Mutating an antibody Fv against a DUF465 domain-containing protein

The target is a DUF465 domain-containing protein from a Candidatus Manganitrophaceae bacterium.

Target sequence: MMTQDSNASTILREKNYRFRSLEASHLQLEETLEGFARRELLSPKEEIQKKTVQKEKLAAKDMMEEMLRRYQDTGEVNFK

Starting Fv, numbered sequentially along each chain: VH: EVQLQQSGAELVKPGASVKLSCTASGFSSSFFIIHWVKQRPEKGLEWIGRIFLVIRKTKYDPKFQDKATITADTSSNTAYLQLSSLTSEDTAVYYCAGSTYGPIDYWGQGTTLTVSS VL: DIQMTQSPASLSASVGETVTITCRASGNIRYNLAWYQQKQGKSPQLLVYNAEVLEDGVPSRFSGSGSGTQYSLKINSLQPEDFGSYYCQHLSFDSSTFGGGTKLEIK

Predicted complex (target, then binder):
């Protein structure tokens, strides 16, 4: 997730459902990756799925960081 | 852009099961969440549940926990709604609807299910 | 388990009038409220999300407001195309509940 909670992240978490949804998604993707990490062997399909989940977790983080930047720049809490 | 295409109308007998499908196309995000919504004639909308497609993780309204099963084939971006032990109360239009990170902003055309003896 | 109480269940109004539809949640939903319009025989369409943000293409005569447990949709200067059904929705990542709906009919 974020390395630090900030005042901006607290405000977005309180007032913006999209931000809350991204946080929830990121957490579920993280938990899925932890499940893969506990296994000794993954099939080729499972290795592909693991990489897909890793990519999507990073994308969710990038989107949250972009929302934080936009809030810091504009004070706007609602984004399309 | 984003389109949700649902399977065709179904006429089934009480006690049977049915599996409805919803195929998503035209979206640029892999964080797609597909919701299923029931609407009986001249009634309101009822949320059945949703699936987070990337990891096929589901959640249900408790009223539908024993009636509905949501699955997906991520290779075809298709979600399914299976309804079991059908009764006349299951006669409805069933919508699939999609969201990426927020509100439900994409709706399928609906599938009419008629349960008739 | 959030329950949504929408009122009124039905409403008759004339073109040009202003109407307000309300939704009350059984607990604090922190702006997680959307409004949908559904015309007869059609799929619902998103009007408002996050309580107050208009979806692209929605006329400015629509407005959403509220916080906590109380939310409203206001339609100023009704047009013929505004008649139909309206639903509020609470949506979280794990669950959702629709309000009971409001059927808006021409007087």
């Amino acid at each position: 997730m974020m390395t630090q909670d900030s005042n901006a992240s607290t405000i977005l978490r309180e007032k913006n459902y999209r931000f809350r949804s991204l946080e929830a998604s990121h957490l579920q993707l993280e938990e899925t990756l932890e499940g893969f990490a506990r296994r000794e062997l993954l099939s080729p399909k499972e290795e592909i799925q693991k990489k897909t989940v890793q990519k999507e977790k990073l994308a969710a983080k990038d989107m949250m960081e972009e929302m934080l930047r936009r809030y810091q720049d504009t004070g706007e809490v609602n984004f399309k | 852009e984003v389109q949700l295409q649902q399977s065709g109308a179904e006429l089934v007998k009480p006690g049977a099961s049915v599996k409805l499908s919803c195929t998503a196309s035209g979206f640029s995000s892999s964080f797609f969440i597909i919701h299923w919504v029931k609407q009986r004639p001249e009634k309101g909308l009822e949320w059945i549940g949703r699936i987070f497609l990337v990891i096929r993780k589901t959640k249900y309204d408790p009223k539908f926990q024993d009636k509905a099963t949501i699955t997906a084939d991520t290779s075809s971006n298709t979600a399914y709604l299976q309804l079991s032990s059908l009764t006349s109360e299951d006669t409805a239009v069933y919508y699939c609807a999609g969201s990426t990170y927020g509100p439900i902003d994409y709706w399928g055309q609906g599938t009419t299910l008629t349960v008739s003896s | 388990d959030i329950q949504m109480t929408q009122s009124p269940a039905s409403l008759s109004a004339s073109v040009g009038e202003t109407v307000t539809i309300t939704c009350r949640a059984s607990g604090n939903i922190r702006y997680n409220l959307a409004w949908y319009q559904q015309k007869q025989g059609k799929s619902p369409q998103l009007l408002v999300y996050n309580a107050e943000v208009l979806e692209d293409g929605v006329p400015s005569r629509f407005s959403g407001s509220g916080s906590g447990t109380q939310y409203s949709l206001k339609i100023n200067s009704l047009q013929p195309e505004d008649f139909g059904s309206y639903y509020c929705q609470h949506l979280s990542f794990d669950s959702s509940t629709f309000g009971g709906g409001t059927k808006l009919e021409i007087k």

All structures and outcomes here are computed predictions, and none has been measured in an experiment.

The first step combines heavy V54->F and light Y49->Q. The valine's backbone hydrogen-bonds to target Q49, and the tyrosine grazes target F79 and K80. The pair is predicted to be very harmful, so the starting design remains the baseline. The new ring packs against target Q49, T52 and V53, but heavy F52 loses target S25 and L29, suggesting that the added bulk displaces the loop.

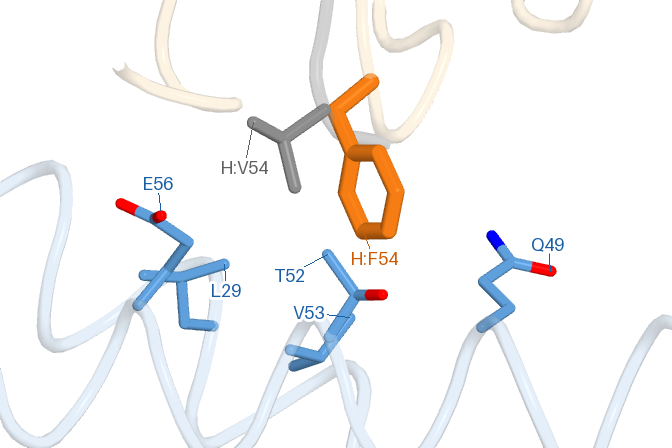
Heavy V54->F near target Q49, T52 and V53, with the old side chain gray, the new one orange and target residues blue. Throughout, dashed lines are the polar contacts of just the one model drawn; the description keeps to bonds found in a majority of the models.

Next come heavy G102->L and light F93->T. The glycine lies lightly against target Y17, R18 and S21, while the phenylalanine covers target A24, S25 and Q28. This step is predicted to be strongly harmful and is dropped. No reliable complex emerges, so crowding by leucine and loss of the ring are only possible explanations.

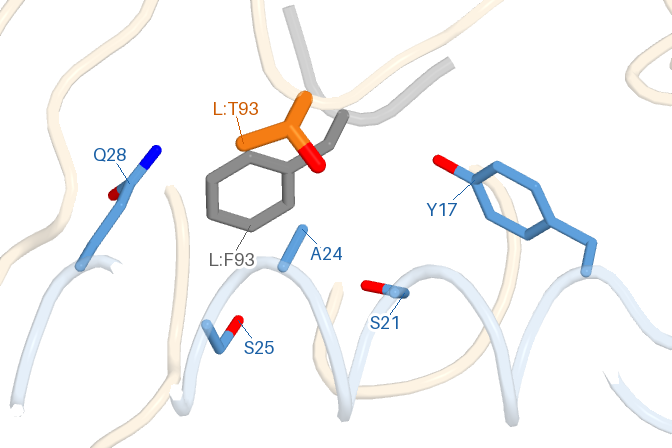
Light F93->T with target A24, S25 and Q28.

Heavy F31->M replaces a ring resting on target L29 and E56, and light F93->S removes the one on target A24, S25 and Q28. The combination is predicted to be harmful and is discarded. Methionine keeps target L29 and reaches A60, but serine only brushes target Y17 and A24, probably leaving too much of the helix uncovered.

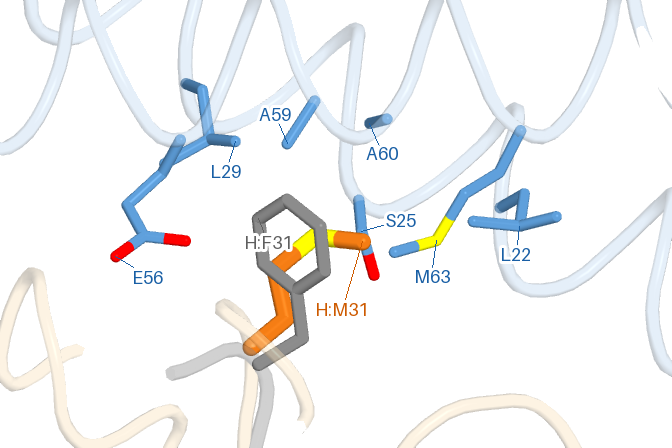
Heavy F31->M among target L29, E56 and A60.

Heavy T100->D changes a residue with no steady target contact, while light L91->M changes one packed against target Y17. Together they are predicted to be helpful, and they enter the baseline. Methionine stays on target Y17, the aspartate's backbone hydrogen-bonds to target R18, and heavy P103 gains packing on target K80. An acid near arginine and a flexible chain beside tyrosine are both plausible benefits, but the step cannot separate them.

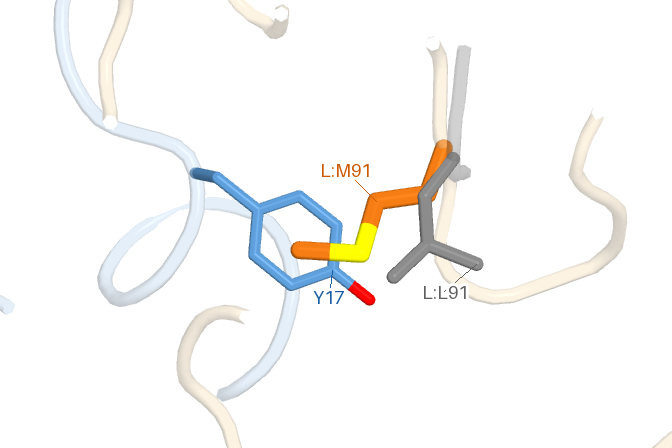
Light L91->M beside target Y17.

The following step makes heavy F31->S, heavy F52->Y and light M91->N. Heavy F31 touches target E56, heavy F52 lies on target S25 and L29, and light M91 meets target Y17. The set is predicted to be severely harmful, and the baseline stands. The binder has no dependable placement, perhaps because nonpolar contacts all become more polar at once.

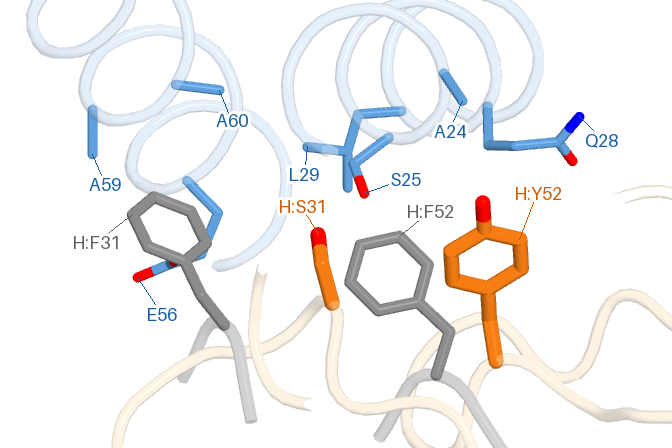
Heavy F52->Y and F31->S with target S25, L29 and E56.

Heavy I33->F, K57->P and G102->R alter residues that only skim the target, at S21, at Q28, and at Y17, R18 and K80, respectively. A large harmful effect is predicted, and none is kept. The pose is uncertain. Arginine may be too large and too positive beside target R18 and K80, though proline could also distort its own loop.

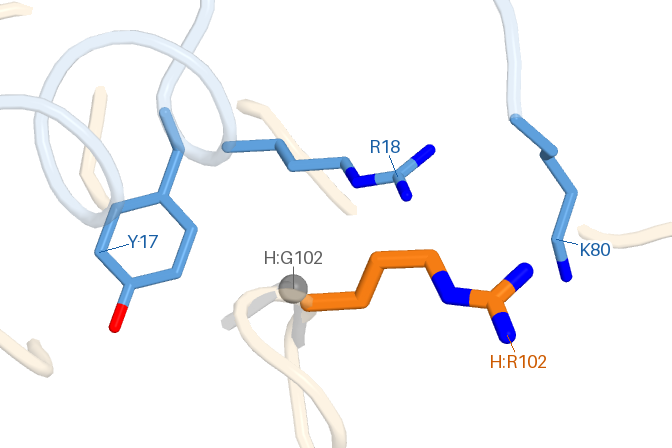
Heavy G102->R near target Y17, R18 and K80.

Heavy I55->T shortens a side chain packed on target T32, and light R30->E reverses a charge that pairs with target E14 but sits near target R20. This pair is predicted to be very harmful and is set aside. With no credible pose to inspect, lost packing and repulsion from target E14 both remain candidates.

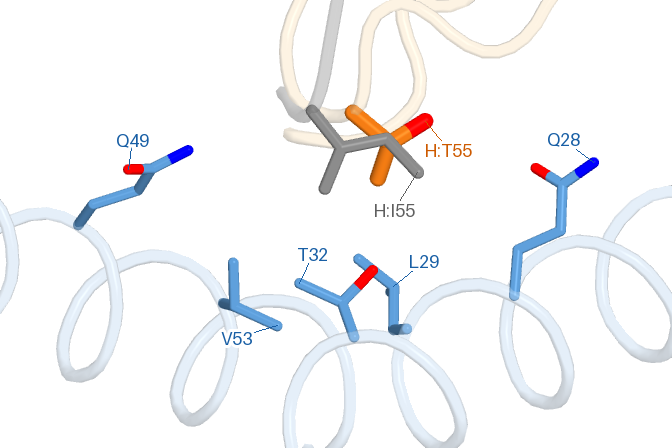
Heavy I55->T with target Q28, L29 and T32.

Heavy I33->F returns, now with heavy I34->L and V54->P. Heavy I33 grazes target S21, and heavy I34 has no steady contact. Heavy V54 packs on target E56 and hydrogen-bonds through its backbone to target Q49. The trio is predicted to be helpful and becomes the baseline. The new residues make faint contacts at most, and several existing ones disappear, so contacts do not explain the gain. Better loop shape is one possibility. The phenylalanine is evidently tolerated in this company.

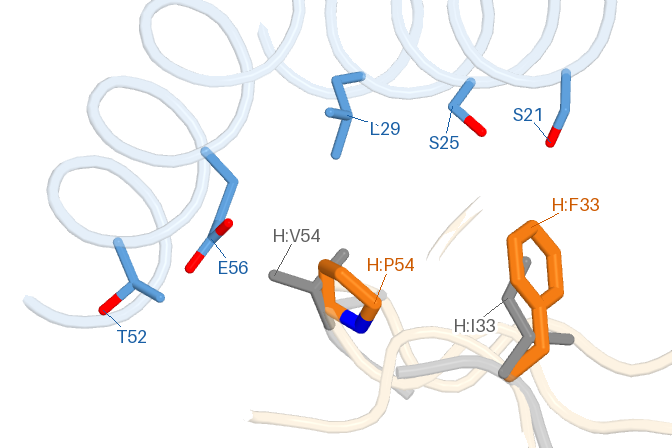
Heavy V54->P and I33->F with target S21, S25, L29 and E56.

Heavy D100->T undoes an earlier mutation at a residue now salt-bridged to target R18, and light F93->R replaces the ring on target A24, S25 and Q28. The step is predicted to be harmful and is not retained. Arginine hydrogen-bonds to target S25 and Q28, but threonine scarcely reaches target R18, which heavy Y101 also loses. The new polar bonds apparently cannot repay what is given up.

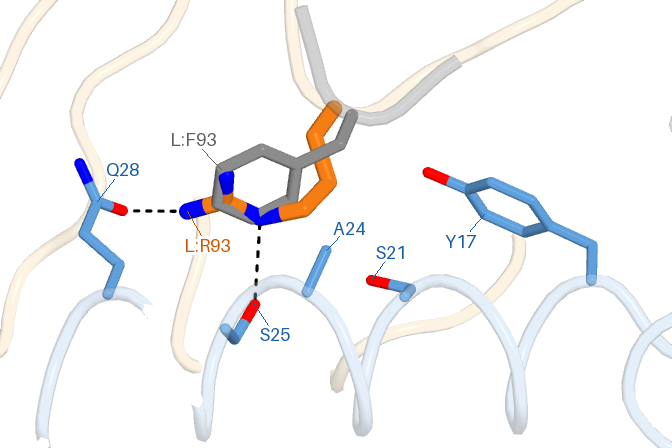
Light F93->R against target A24, S25 and Q28.

Light N50->S and E55->K act near the target's C-terminus, where the asparagine hydrogen-bonds to the backbone of F79 and the glutamate forms a salt bridge with K80. They are predicted to be strongly harmful, leaving the baseline unchanged. Neither replacement holds a steady contact, and heavy P103 and D105 lose their packing on target K80. Serine may be too short, and lysine probably repels the target's lysine.

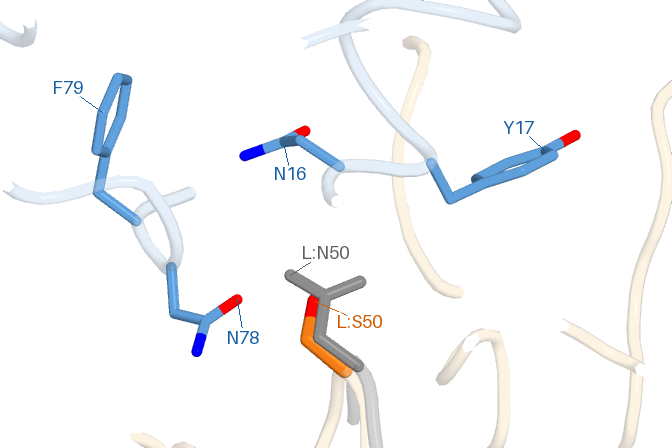
Light N50->S near target Y17, N78 and F79.

Light N32->T changes a residue packed on target Y17, and light E55->D shortens the acid paired with target K80. The result is predicted to be harmless but no improvement, so neither is adopted. Threonine keeps target Y17 and adds a hydrogen bond to target R20, while aspartate preserves the salt bridge. Charge seems to matter more than length at light position 55.

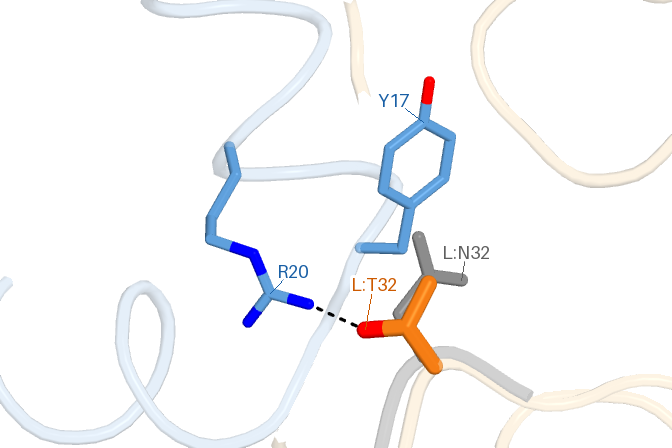
Light N32->T beside target Y17 and R20.

Light Y49->K replaces a framework ring now packed on target K80, and light F93->Y adds a hydroxyl to the ring on target A24, S25 and Q28. This combination is predicted to be harmful and is rejected. Tyrosine keeps the packing and adds hydrogen bonds to target S25 and Q28. Lysine, however, makes only glancing contact, and heavy P103 and D105 again stop packing on target K80. A positive charge there is the likelier culprit, although neither mutation is tested alone.

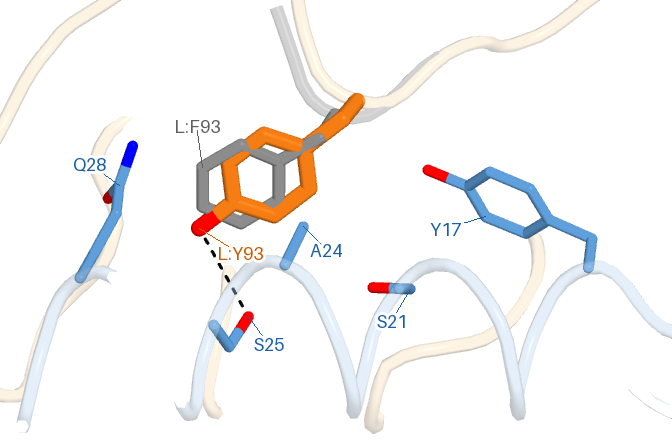
Light F93->Y with target A24, S25 and Q28.

Heavy F32->P changes a residue that brushes target E56, and light N32->S trims one resting on target Y17. The pair is predicted to be helpful and joins the baseline. Both positions keep their contacts, while hydrogen bonds appear elsewhere: from the backbones of heavy P54 and D100 to target Q49 and R18, and from heavy Y101 to target E56. The benefit therefore looks indirect, perhaps a better seating of the loops.

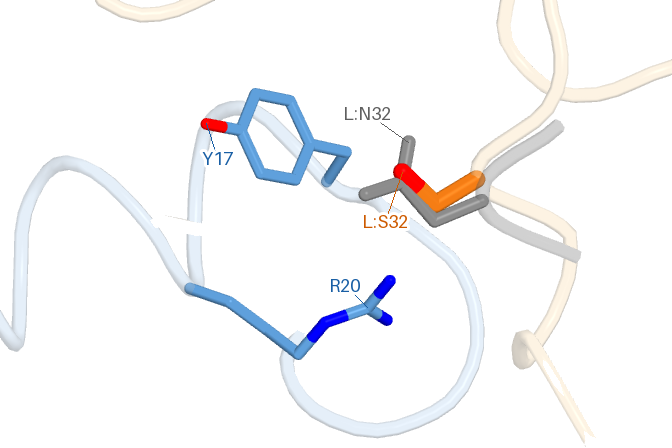
Light N32->S next to target Y17 and R20.

Heavy F52->R and I55->L replace residues packed on target S25 and L29 and on target T32, respectively. The prediction is that they are harmful, and the baseline holds. Arginine keeps target L29 and hydrogen-bonds to S25, but leucine lies on target T52, V53 and E56 instead. Heavy P54 and Y101 lose their bonds to target Q49 and E56, suggesting a shift to a poorer fit.

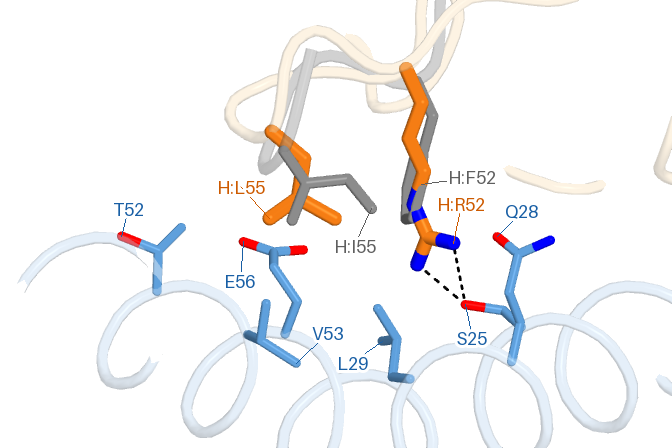
Heavy I55->L and F52->R with target S25, L29, T52 and V53, the old binder overlaid on the new pose.

Heavy F52->W enlarges the ring on target S25 and L29. It comes with heavy R56->I, at a position without steady contact, and heavy K57->R, at one packed on target Q28. These too are predicted to be harmful and are left out. Tryptophan extends to target Q28, and arginine hydrogen-bonds to target Q28 and T32. Yet heavy I55 loses target T32 and heavy P54 its bond to target Q49, so the larger residues may displace their neighbors.

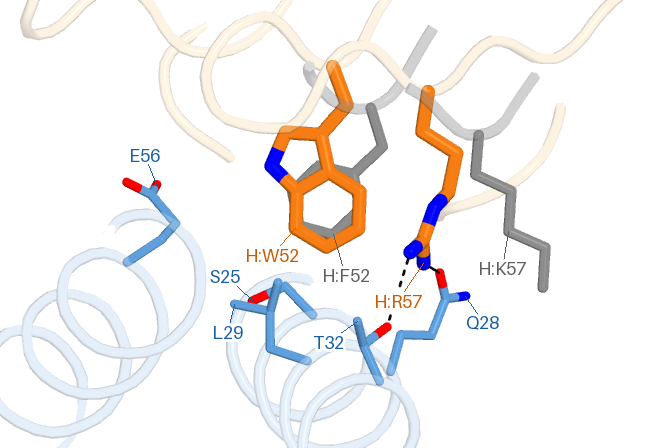
Heavy F52->W and K57->R among target S25, Q28, L29 and T32.

Another step makes heavy Y101->M, light N50->M and light F93->N. Heavy Y101 packs on target L22, S25 and M63 and hydrogen-bonds to target S21 and E56. Light N50 bonds to the backbone of target Y17, and light F93 covers target A24, S25 and Q28. The set is predicted to be severely harmful and is discarded. No trustworthy pose remains, plausibly because aromatic packing and side-chain hydrogen bonds vanish together.

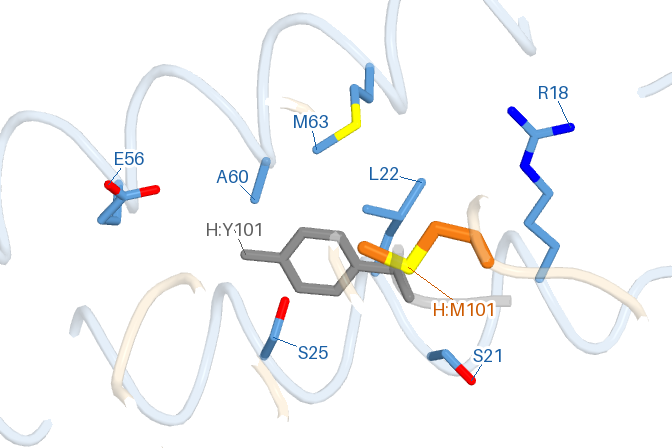
Heavy Y101->M with target S21, L22, S25, E56 and M63.

Heavy D100->L and light R30->L remove salt bridges to target R18 and E14, respectively, while light S92->G alters a residue whose backbone bonds to target Y17. The step is predicted to be harmless, without a gain, and the baseline is kept. All three positions retain their backbone hydrogen bonds. Heavy L100 packs on target M63, and light L30 keeps its packing on target R20 without bringing a like charge near it. These features may offset the lost salt bridges.

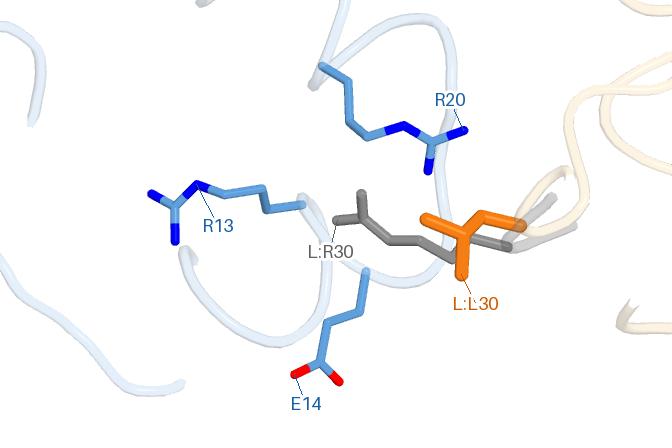
Light R30->L near target R13, E14 and R20.

The best design carries heavy F32->P, I33->F, I34->L, V54->P and T100->D, with light N32->S and L91->M. It is predicted to be far better than the start, with a confidently modelled interface.

Final Fv: VH: EVQLQQSGAELVKPGASVKLSCTASGFSSSFPFLHWVKQRPEKGLEWIGRIFLPIRKTKYDPKFQDKATITADTSSNTAYLQLSSLTSEDTAVYYCAGSDYGPIDYWGQGTTLTVSS VL: DIQMTQSPASLSASVGETVTITCRASGNIRYSLAWYQQKQGKSPQLLVYNAEVLEDGVPSRFSGSGSGTQYSLKINSLQPEDFGSYYCQHMSFDSSTFGGGTKLEIK

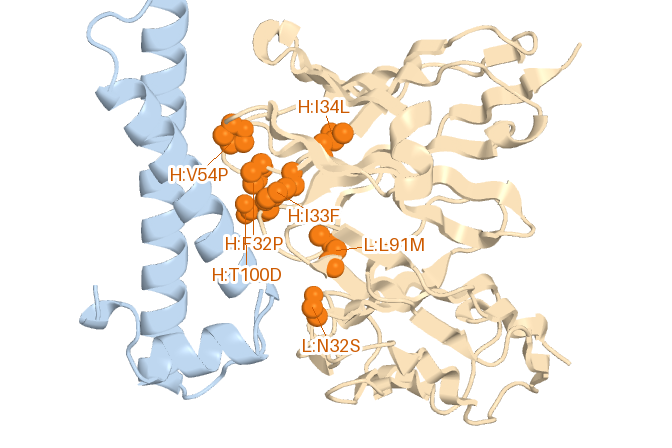
The final complex, with the target pale blue, the binder pale orange and side chains that differ from the start as orange spheres.

The predictions favor aromatic and nonpolar cover for the target's helices: heavy F52 on target S25 and L29, heavy I55 on target T32, heavy Y101 on target L22 and M63, and light F93 on target A24, S25 and Q28. Target Y17 suits light M91 and a small polar residue at light position 32, with hydrogen bonds from light N50 and the backbone of light S92. Target K80 favors acids at light position 55 and heavy position 105, alongside packing from light Y49 and heavy P103. The salt bridges from heavy D100 and light R30 appear replaceable when backbone bonds and packing remain.

The predictions disfavor positive charge near target K80, bulk at heavy positions 54 and 102, and extra hydrogen bonds gained at the cost of existing packing. Prolines at heavy positions 32 and 54 accompany gains, possibly by shaping the loops. Because every step combines mutations, these preferences for individual positions remain inferences.